Target, an aminoacyltransferase from Oenococcus oeni (possibly a single domain of it): NKDVELVNLNEDEYNRFEQKNPKGSFYQSVLQKKYYEDSHQDSYLLGVKEKNEVLLTALMRKIKSHTGDVYEIVGGPLVDFENNNQIIAFFLKELHKYLKKKHAYYLRIVPNEKTQRVEN

Starting design, a 78-residue minibinder: MASFRALMESRRAANPKLGRLLKKSNYPLPISDTFDMSEEQKVKLLKEVLGLDDEFDEEVKALIKLGEEMDKEFEAQQ

A model of the two together, with the target as the first chain:
């Protein structure tokens, strides 16, 4: 059996991983999560753990739309090491199961390069 | 402007195998550039995520395109 699982992280766990990953996006920061909270948007600090080691993080928000709930990750997920397709596949597989249970309509994963300029 | 539902229904009508695939999954999984993957690698990843074999390669490519179209529609509504 795998000791790997998709979990919710507290801010300290999430931030420690983010600080180790210099290629992280501002859109994946704890500050961005506070912005979502101030805007009354649900958001989730997700991680993939092997035992107690965080291998991947993702800040995801929920966006209500006319057809259903849309979930969005901008500039993530983040991993510490290159070419980790197995961890990314595990993350997507588990997230897909979770989001189906929540009756999600659409998952957006938006890379930094496609993000419009941030308007404060 | 066409809704996500109308887009999904149009694509299902045009490709019955894609319609069956979309029934197994309620949503496409767009692959971000942060994965640094070719189209072939994205197809392989998405087949693994959805539990599909090589029979569905063309449908998975269509699903990737659908995700891109849904992103464009979503961004246009912002």
């Amino acid at each position: 059996n795998k000791d790997v699982e998709l979990v919710n992280l507290n801010e300290d766990e999430y931030n420690r991983f983010e600080q180790k990953n210099p290629k992280g996006s501002f859109y994946q920061s704890v500050l961005q999560k506070k912005y979502y909270e101030d805007s009354h948007q649900d958001s989730y600090l997700l991680g993939v753990k092997e035992k107690n080691e965080v291998l991947l993080t993702a800040l995801m928000r929920k966006i209500k739309s006319h057809t259903g709930d849309v979930y969005e990750i901008v500039g993530g997920p983040l991993v510490d090491f290159e070419n980790n397709n197995q961890i990314i596949a595990f993350f997507l597989k588990e997230l897909h199961k979770y989001l189906k249970k929540k009756h999600a309509y659409y998952l957006r994963i938006v890379p930094n390069e496609k993000t419009q300029r941030v308007e404060n | 402007m066409a809704s996500f539902r109308a887009l999904m229904e149009s694509r299902r009508a045009a490709n019955p195998k894609l319609g069956r695939l979309l029934k197994k999954s309620n949503y496409p999984l767009p692959i971000s550039d942060t994965f640094d993957m070719s189209e072939e690698q994205k197809v392989k990843l998405l087949k693994e995520v959805l539990g599909l074999d090589d029979e569905f390669d063309e449908e998975v490519k269509a699903l990737i395109k659908l995700g891109e179209e849904m992103d464009k529609e979503f961004e246009a509504q912002q």

The site combines a target helix bearing A89, L92, H96, L99 and K100, a loop containing A104 and Y105, and a strand running from Y106 to V110. Every structure and binding outcome here is computed, not measured. Each variant is built on the best design so far, called the template. Substitutions are always in the binder.

## Position 5

R5, in the binder's first helix, shares a backbone hydrogen bond with target Y105. What does R5Y do?

Prediction: The substitution is beneficial, and this variant becomes the template. Y5 has no lasting contact with the target, while binder E48 now meets target A89, so the benefit may be indirect.

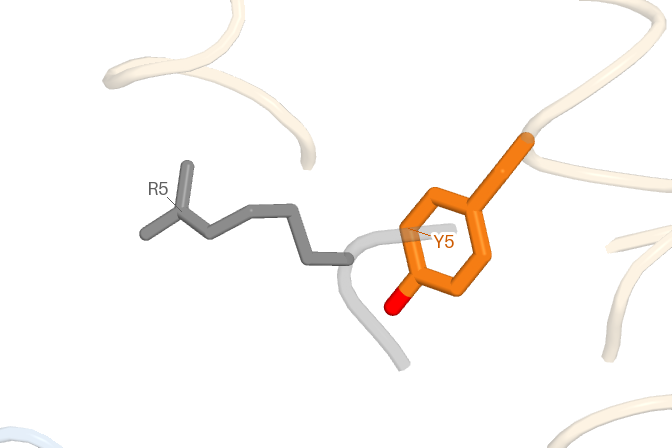
R5Y, with the old binder overlaid on the new pose and no target residue near enough to draw; close-ups show old side chains gray, new ones orange and target residues blue. In every panel, a dashed line is a polar contact in that particular model; a bond that most other predictions lack is treated as absent in the text.

## Position 35

Binder loop residue F35 rests against target P77, I88 and I109. How does F35M fare?

Prediction: It is harmful. Methionine keeps P77 and I88 but lets go of I109, and binder L29 loses several contacts. The flexible side chain may fit this template less well than the ring.

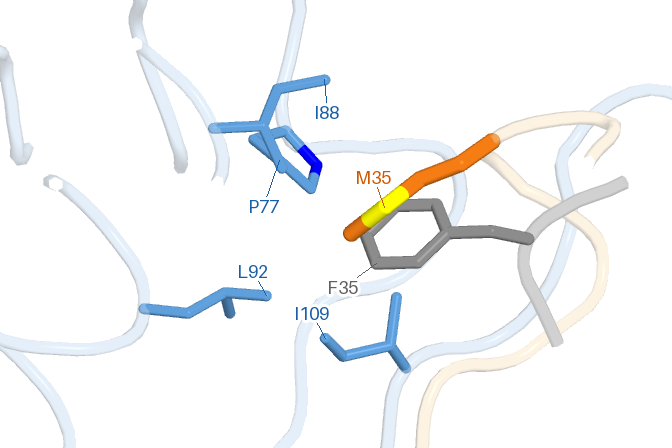
F35M with target P77, I88, L92 and I109.

## Position 48

E48, in the binder's third helix, touches target A89. What about the hydrophobic swap E48I?

Prediction: By the model, this variant is less likely to bind. Isoleucine still meets A89, but the binder shifts, and its P30 loses a backbone hydrogen bond to target L107, which may account for the cost.

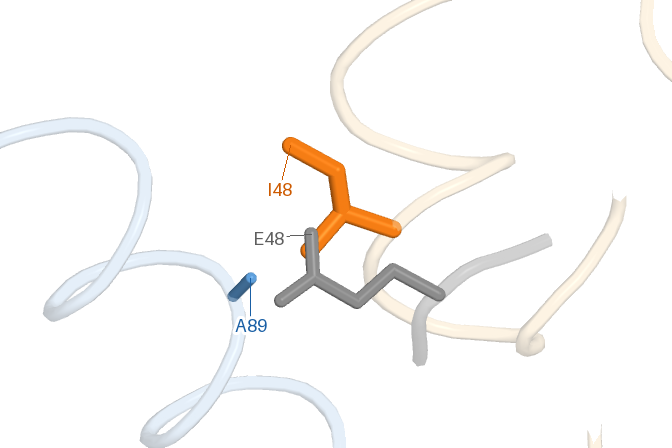
E48I with target A89.

## Position 34

Binder T34 hydrogen-bonds to the backbone of target I109 and leans on P111. What follows from T34F?

Prediction: The change is strongly deleterious, and the model cannot place the binder reliably. Phenylalanine lacks threonine's hydroxyl, so a lost hydrogen bond is a likely cause.

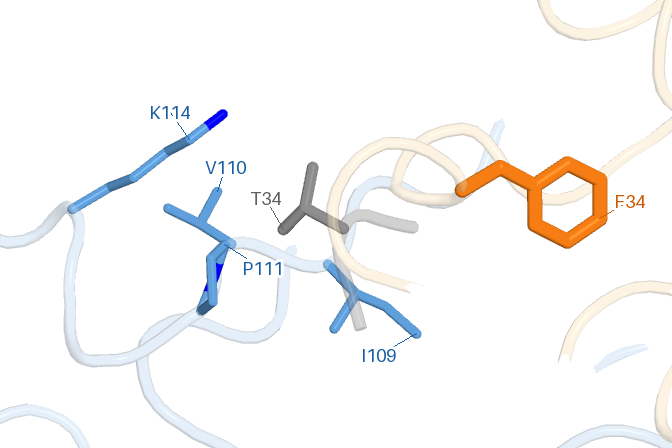
T34F overlaid on the earlier pose, with target I109, V110, P111 and K114.

## Positions 27, 29, 32 and 50

Binder Y27 has a backbone bond to target K100, and L29 nestles among H96, L99, K100, A104 and Y106. Binder S32 pairs with the target strand, and L50 touches H96. What happens with Y27F, L29P, S32A and L50Y?

Prediction: The set is harmful, leaving the binding mode uncertain. Proline has no backbone NH and could disrupt L29's backbone bond to H96, though no single culprit is isolated.

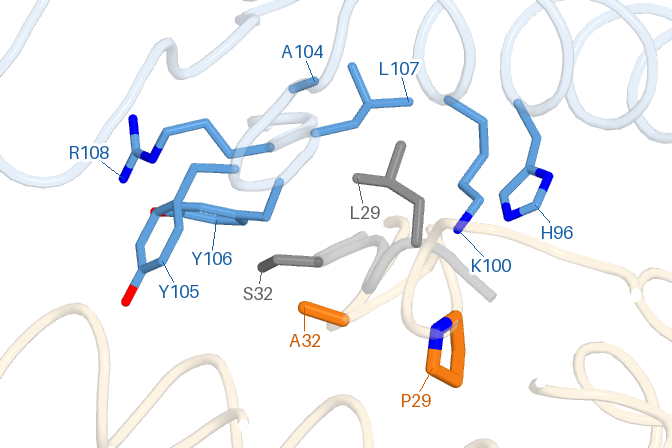
L29P and S32A overlaid on the earlier pose, with target H96, K100 and A104 to R108.

## Positions 5, 33, 35 and 67

Binder Y5 has no stable contact, D33 grazes target I109, F35 meets P77, I88 and I109, and G67 brushes Y106. How do Y5R, D33L, F35M and G67A do together?

Prediction: They are highly beneficial, and all four enter the template. L33 and M35 both settle against I109, while R5 stays clear and A67 only brushes Y106. Leucine plausibly suits the hydrophobic I109 better than charged aspartate, and alanine favors a helix more than glycine does. Credit cannot be assigned, and F35M alone was harmful, so context seems to matter.

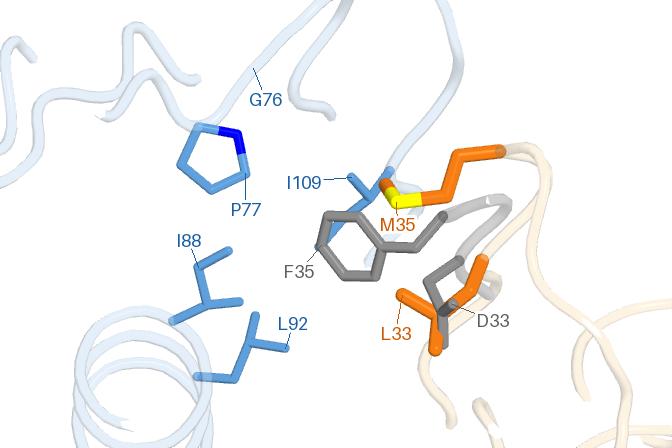
F35M and D33L with target G76, P77, I88, L92 and I109.

## Positions 4, 31, 49 and 71

Binder F4 skims target A104 and Y105, I31 lies on L107, and V49 on L92 and K93. Binder D71 hydrogen-bonds to Y106 and forms a salt bridge with R108. What do F4L, I31W, V49I and D71E bring?

Prediction: This variant is much less likely to bind. L4 engages Y105, I49 adds H96 and E71 keeps the polar bonds, but W31 leaves L107 and binder L29 loses H96. The bulky tryptophan may unsettle the neighboring loop.

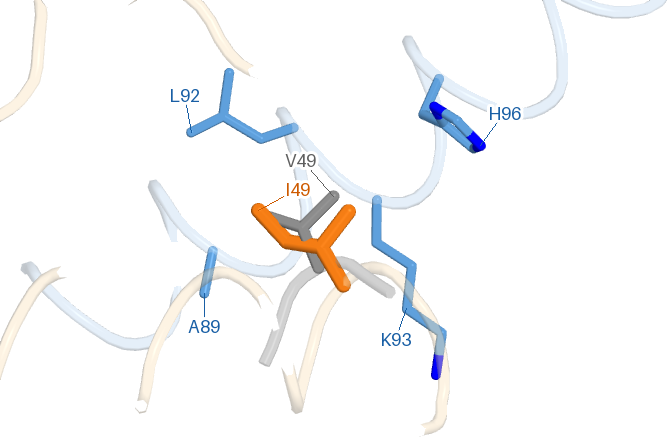
V49I with target A89, L92, K93 and H96.

## Positions 30, 49, 50 and 73

Binder P30 sits against target Y106 and pairs with L107's backbone. Binder V49 meets L92 and K93, L50 meets H96, and E73 just reaches Y105. What of P30I, V49Y, L50K and E73K?

Prediction: The combination is very harmful. Y49 gains a hydrogen bond to H96, but K50 nearly loses that residue and K73 loses touch. The binder shifts, and positions 30 and 34 give up bonds to the target strand, probably outweighing the gain.

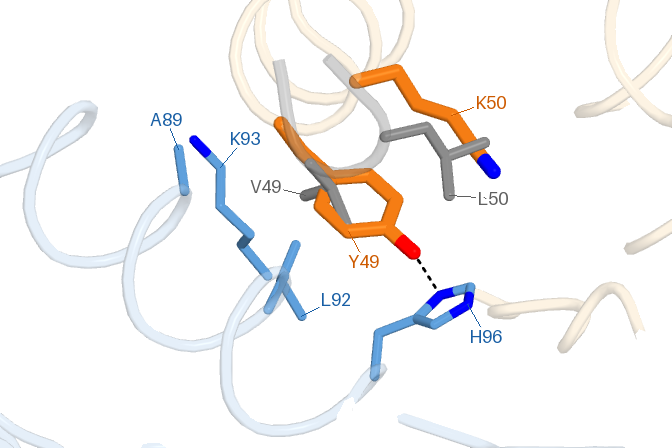
V49Y and L50K with target A89, L92, K93 and H96.

## Positions 11, 30, 49 and 73

Binder R11 hydrogen-bonds to target Y105, while P30, V49 and E73 sit as just described. How do R11K, P30F, V49I and E73S compare?

Prediction: They are strongly deleterious. K11 and S73 make no lasting contact, F30 loses Y106, and I49 trades K93 for H96. The binder moves and its loop sheds backbone bonds to H96 and K100, perhaps because rigid P30 had held it in shape.

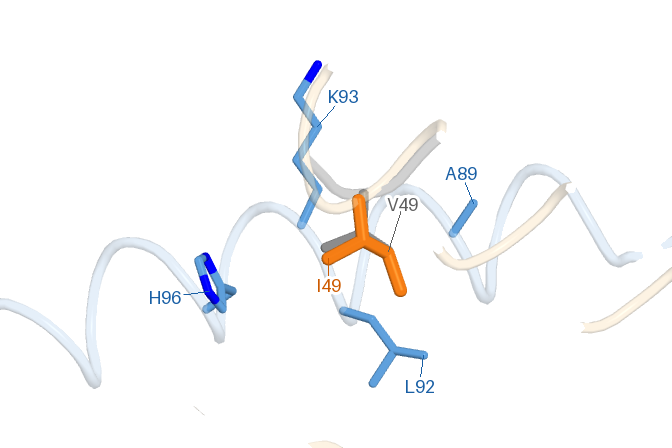
V49I with target A89, L92, K93 and H96.

## Position 25

S25, in the binder's second helix, shares a backbone hydrogen bond with target K100. Does S25Q matter?

Prediction: It is neutral, so the template stays. Glutamine keeps the bond, which presumably depends little on the side chain.

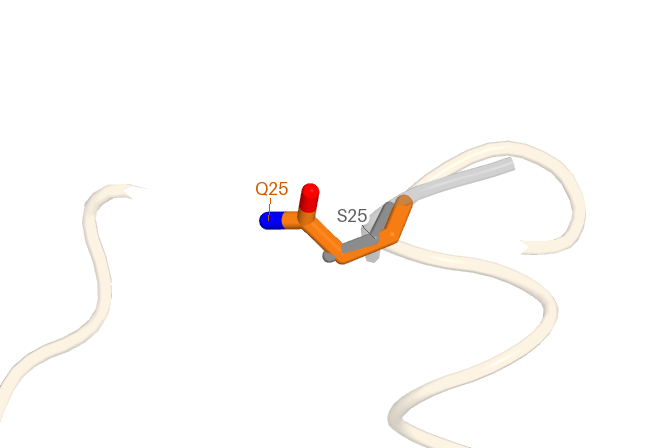
S25Q, with no target residue near enough to draw.

## Position 27

Binder loop residue Y27 now only grazes target K100. What does Y27N change?

Prediction: The swap is harmless but brings no gain, and is not kept. Asparagine grazes K100 too, suggesting that the ring adds little direct contact.

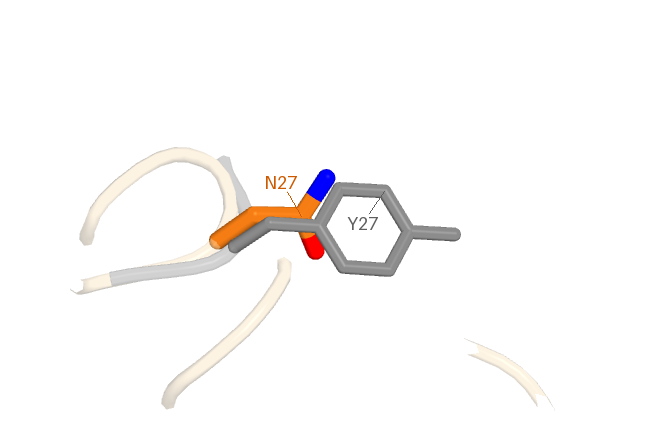
Y27N, with no target residue close enough to show.

## Positions 29, 45, 50 and 75

Binder L29 lies among target H96, L99, A104 and Y106, L45 covers A89 and L92, L50 touches H96, and E75 forms a salt bridge with R108. What comes of L29F, L45F, L50Q and E75Y?

Prediction: Binding becomes far less likely, and no dependable complex emerges. The rings may crowd spaces that suit leucine, and tyrosine cannot make the salt bridge, but these effects are not separated.

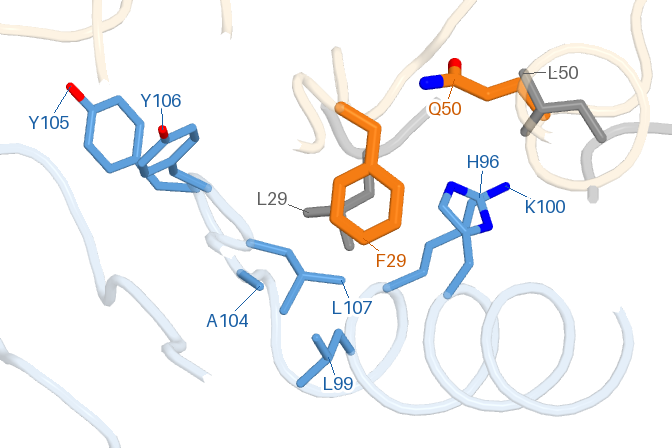
L29F and L50Q with target H96, L99, K100 and A104 to L107.

## Positions 29, 30, 71 and 75

Binder L29 and P30 both contact target Y106, while D71 and E75 pair with the charge of R108. How do L29Y, P30R, D71E and E75S fare?

Prediction: The effect is severely deleterious, with the binder's placement left in doubt. Reshaping the loop while removing an acid beside R108 may weaken both regions at once.

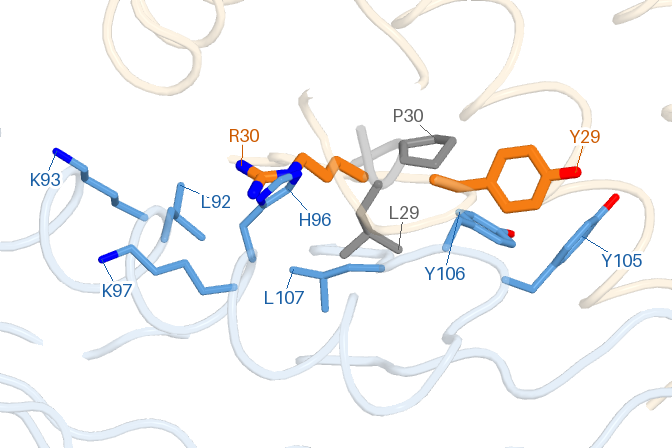
L29Y and P30R overlaid on the earlier pose, with target residues including H96, Y105, Y106 and L107.

## Position 4

Binder F4 lightly touches target A104 and Y105. What does F4L do alone?

Prediction: It is helpful and joins the template. Leucine sits against Y105, perhaps fitting beside that ring more easily than phenylalanine. The earlier loss involving F4L therefore probably came from the substitutions accompanying it.

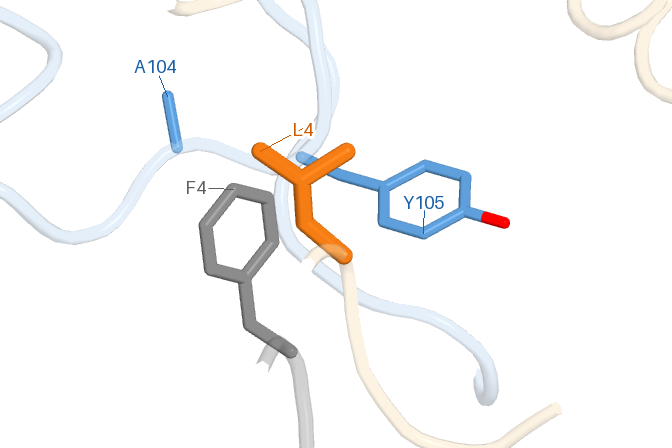
F4L with target A104 and Y105.

## Position 27 again

With L4 in place, binder Y27 still grazes target K100. How does Y27N fare here?

Prediction: This time it is harmful. Asparagine makes the same slight contact, so the interface does not explain the difference.

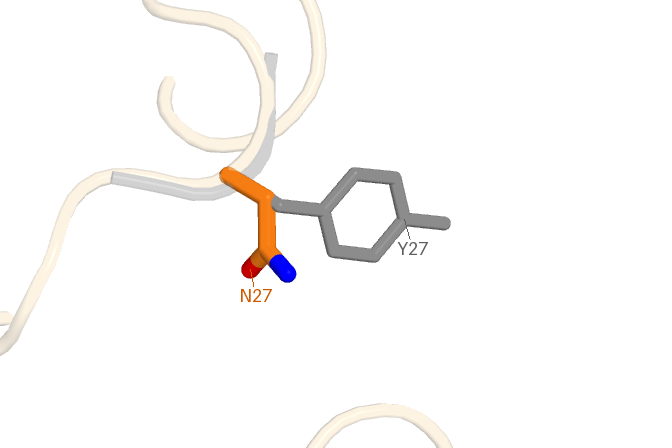
Y27N on the L4 template, with no target residue in drawing range.

## Position 34 again

Binder T34 bonds to the backbone of target I109 through both its own backbone and its side chain. What about T34L?

Prediction: The substitution is deleterious. Leucine keeps the backbone pairing and gains contact with V110, but loses the side-chain bond. As with T34F, the missing hydroxyl is the likely reason.

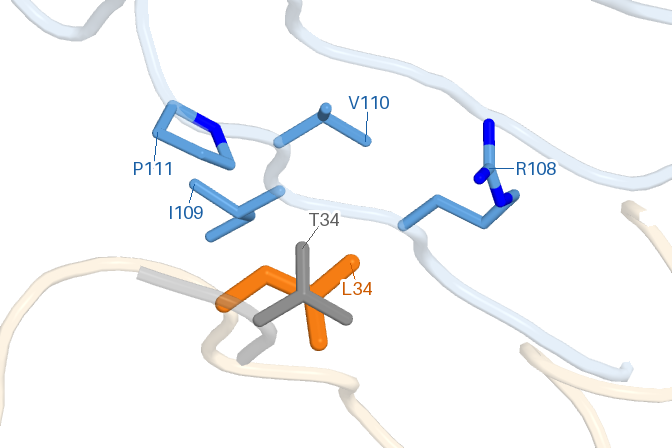
T34L with target R108, I109, V110 and P111.

## Positions 7, 49, 50 and 75

Binder L7 brushes target Y105, V49 meets L92 and H96, L50 meets H96, and E75 pairs with R108. What results from L7F, V49E, L50Q and E75W?

Prediction: Together they are very harmful, and the model finds no trustworthy arrangement. Polar side chains facing the target helix and a lost salt bridge could each contribute.

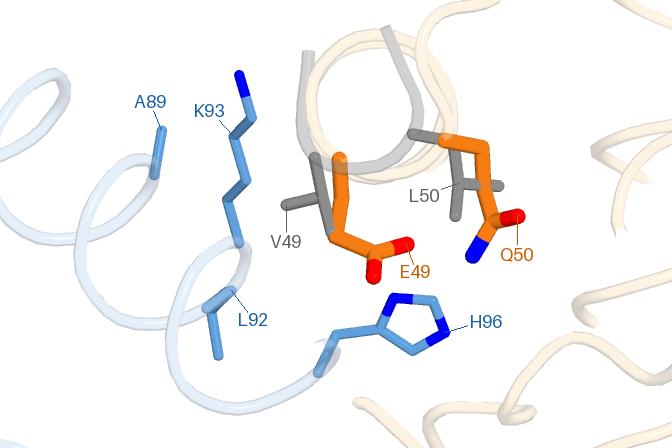
V49E and L50Q with target A89, L92, K93 and H96.

## Position 29

Binder L29 contacts target H96, L99, A104 and Y106, with a backbone bond to H96. What does L29H do by itself?

Prediction: It makes binding much less likely. Histidine touches only A104 and Y105, and the bond to H96 disappears. A polar ring seems a poor fit for this largely hydrophobic pocket.

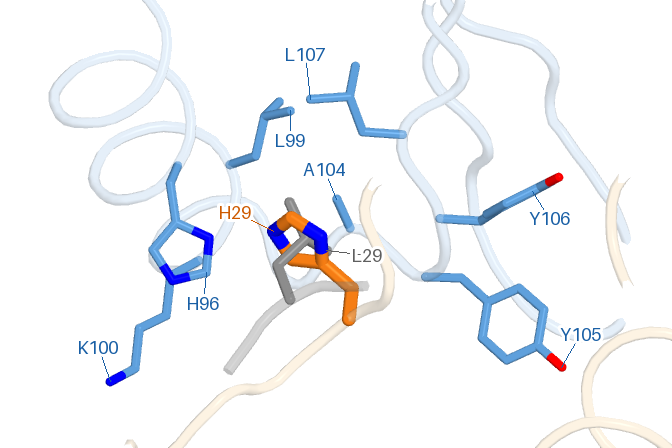
L29H with target H96, L99, K100 and A104 to L107.

## Position 70

M70, in the binder's fourth helix, lies against target Y105 and Y106. How does M70R fare?

Prediction: It is deleterious. Arginine keeps both contacts and adds hydrogen bonds, but binder L4 loses Y105. That loss, or the cost of partly burying a charge, may outweigh the new bonds.

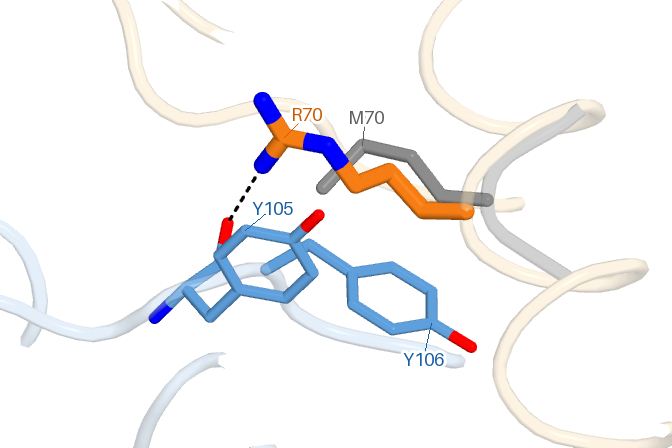
M70R with target Y105 and Y106.

## The final design

The best design carries F4L, D33L, F35M and G67A, with arginine restored at position 5. Its interface is modelled with confidence, and it is predicted to be much more likely to bind than the starting design.

Final sequence: MASLRALMESRRAANPKLGRLLKKSNYPLPISLTMDMSEEQKVKLLKEVLGLDDEFDEEVKALIKLAEEMDKEFEAQQ

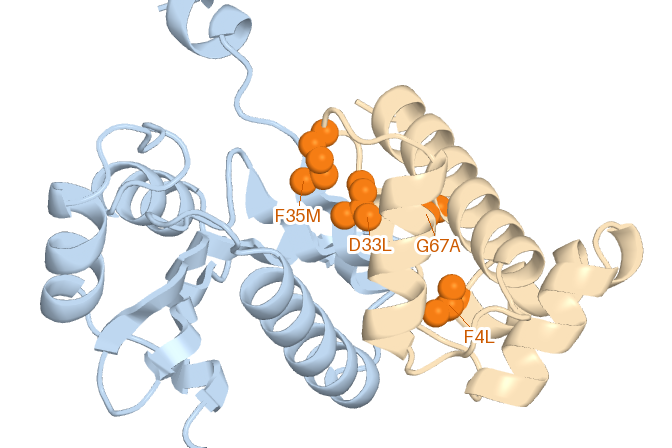
The whole final complex, with the target pale blue, the binder pale orange and side chains that differ from the start as orange spheres.

## What this target wants

The predictions favor a binder that pairs its backbone with target L107 and I109, using positions 30, 32 and 34. Threonine is preferred at 34, probably for its hydroxyl, and leucine at 29, between the target's helix and strand. Every variant replacing either scores worse.

Around this core, the favored design is hydrophobic: L4 and M70 on target Y105, I31 on L107, L33 and M35 on I109, and F74 across I63, V70, Y106 and R108. Binder L45, V49 and L50 cover the target helix, while the acids D71 and E75 complement R108. Support for many of these, and for P30, comes only from modelled contacts or grouped substitutions.

The predictions argue against rings at 29 or 34, isoleucine at 48, arginine at 70, and new contacts gained at the expense of the hydrogen bonds to the target's strand.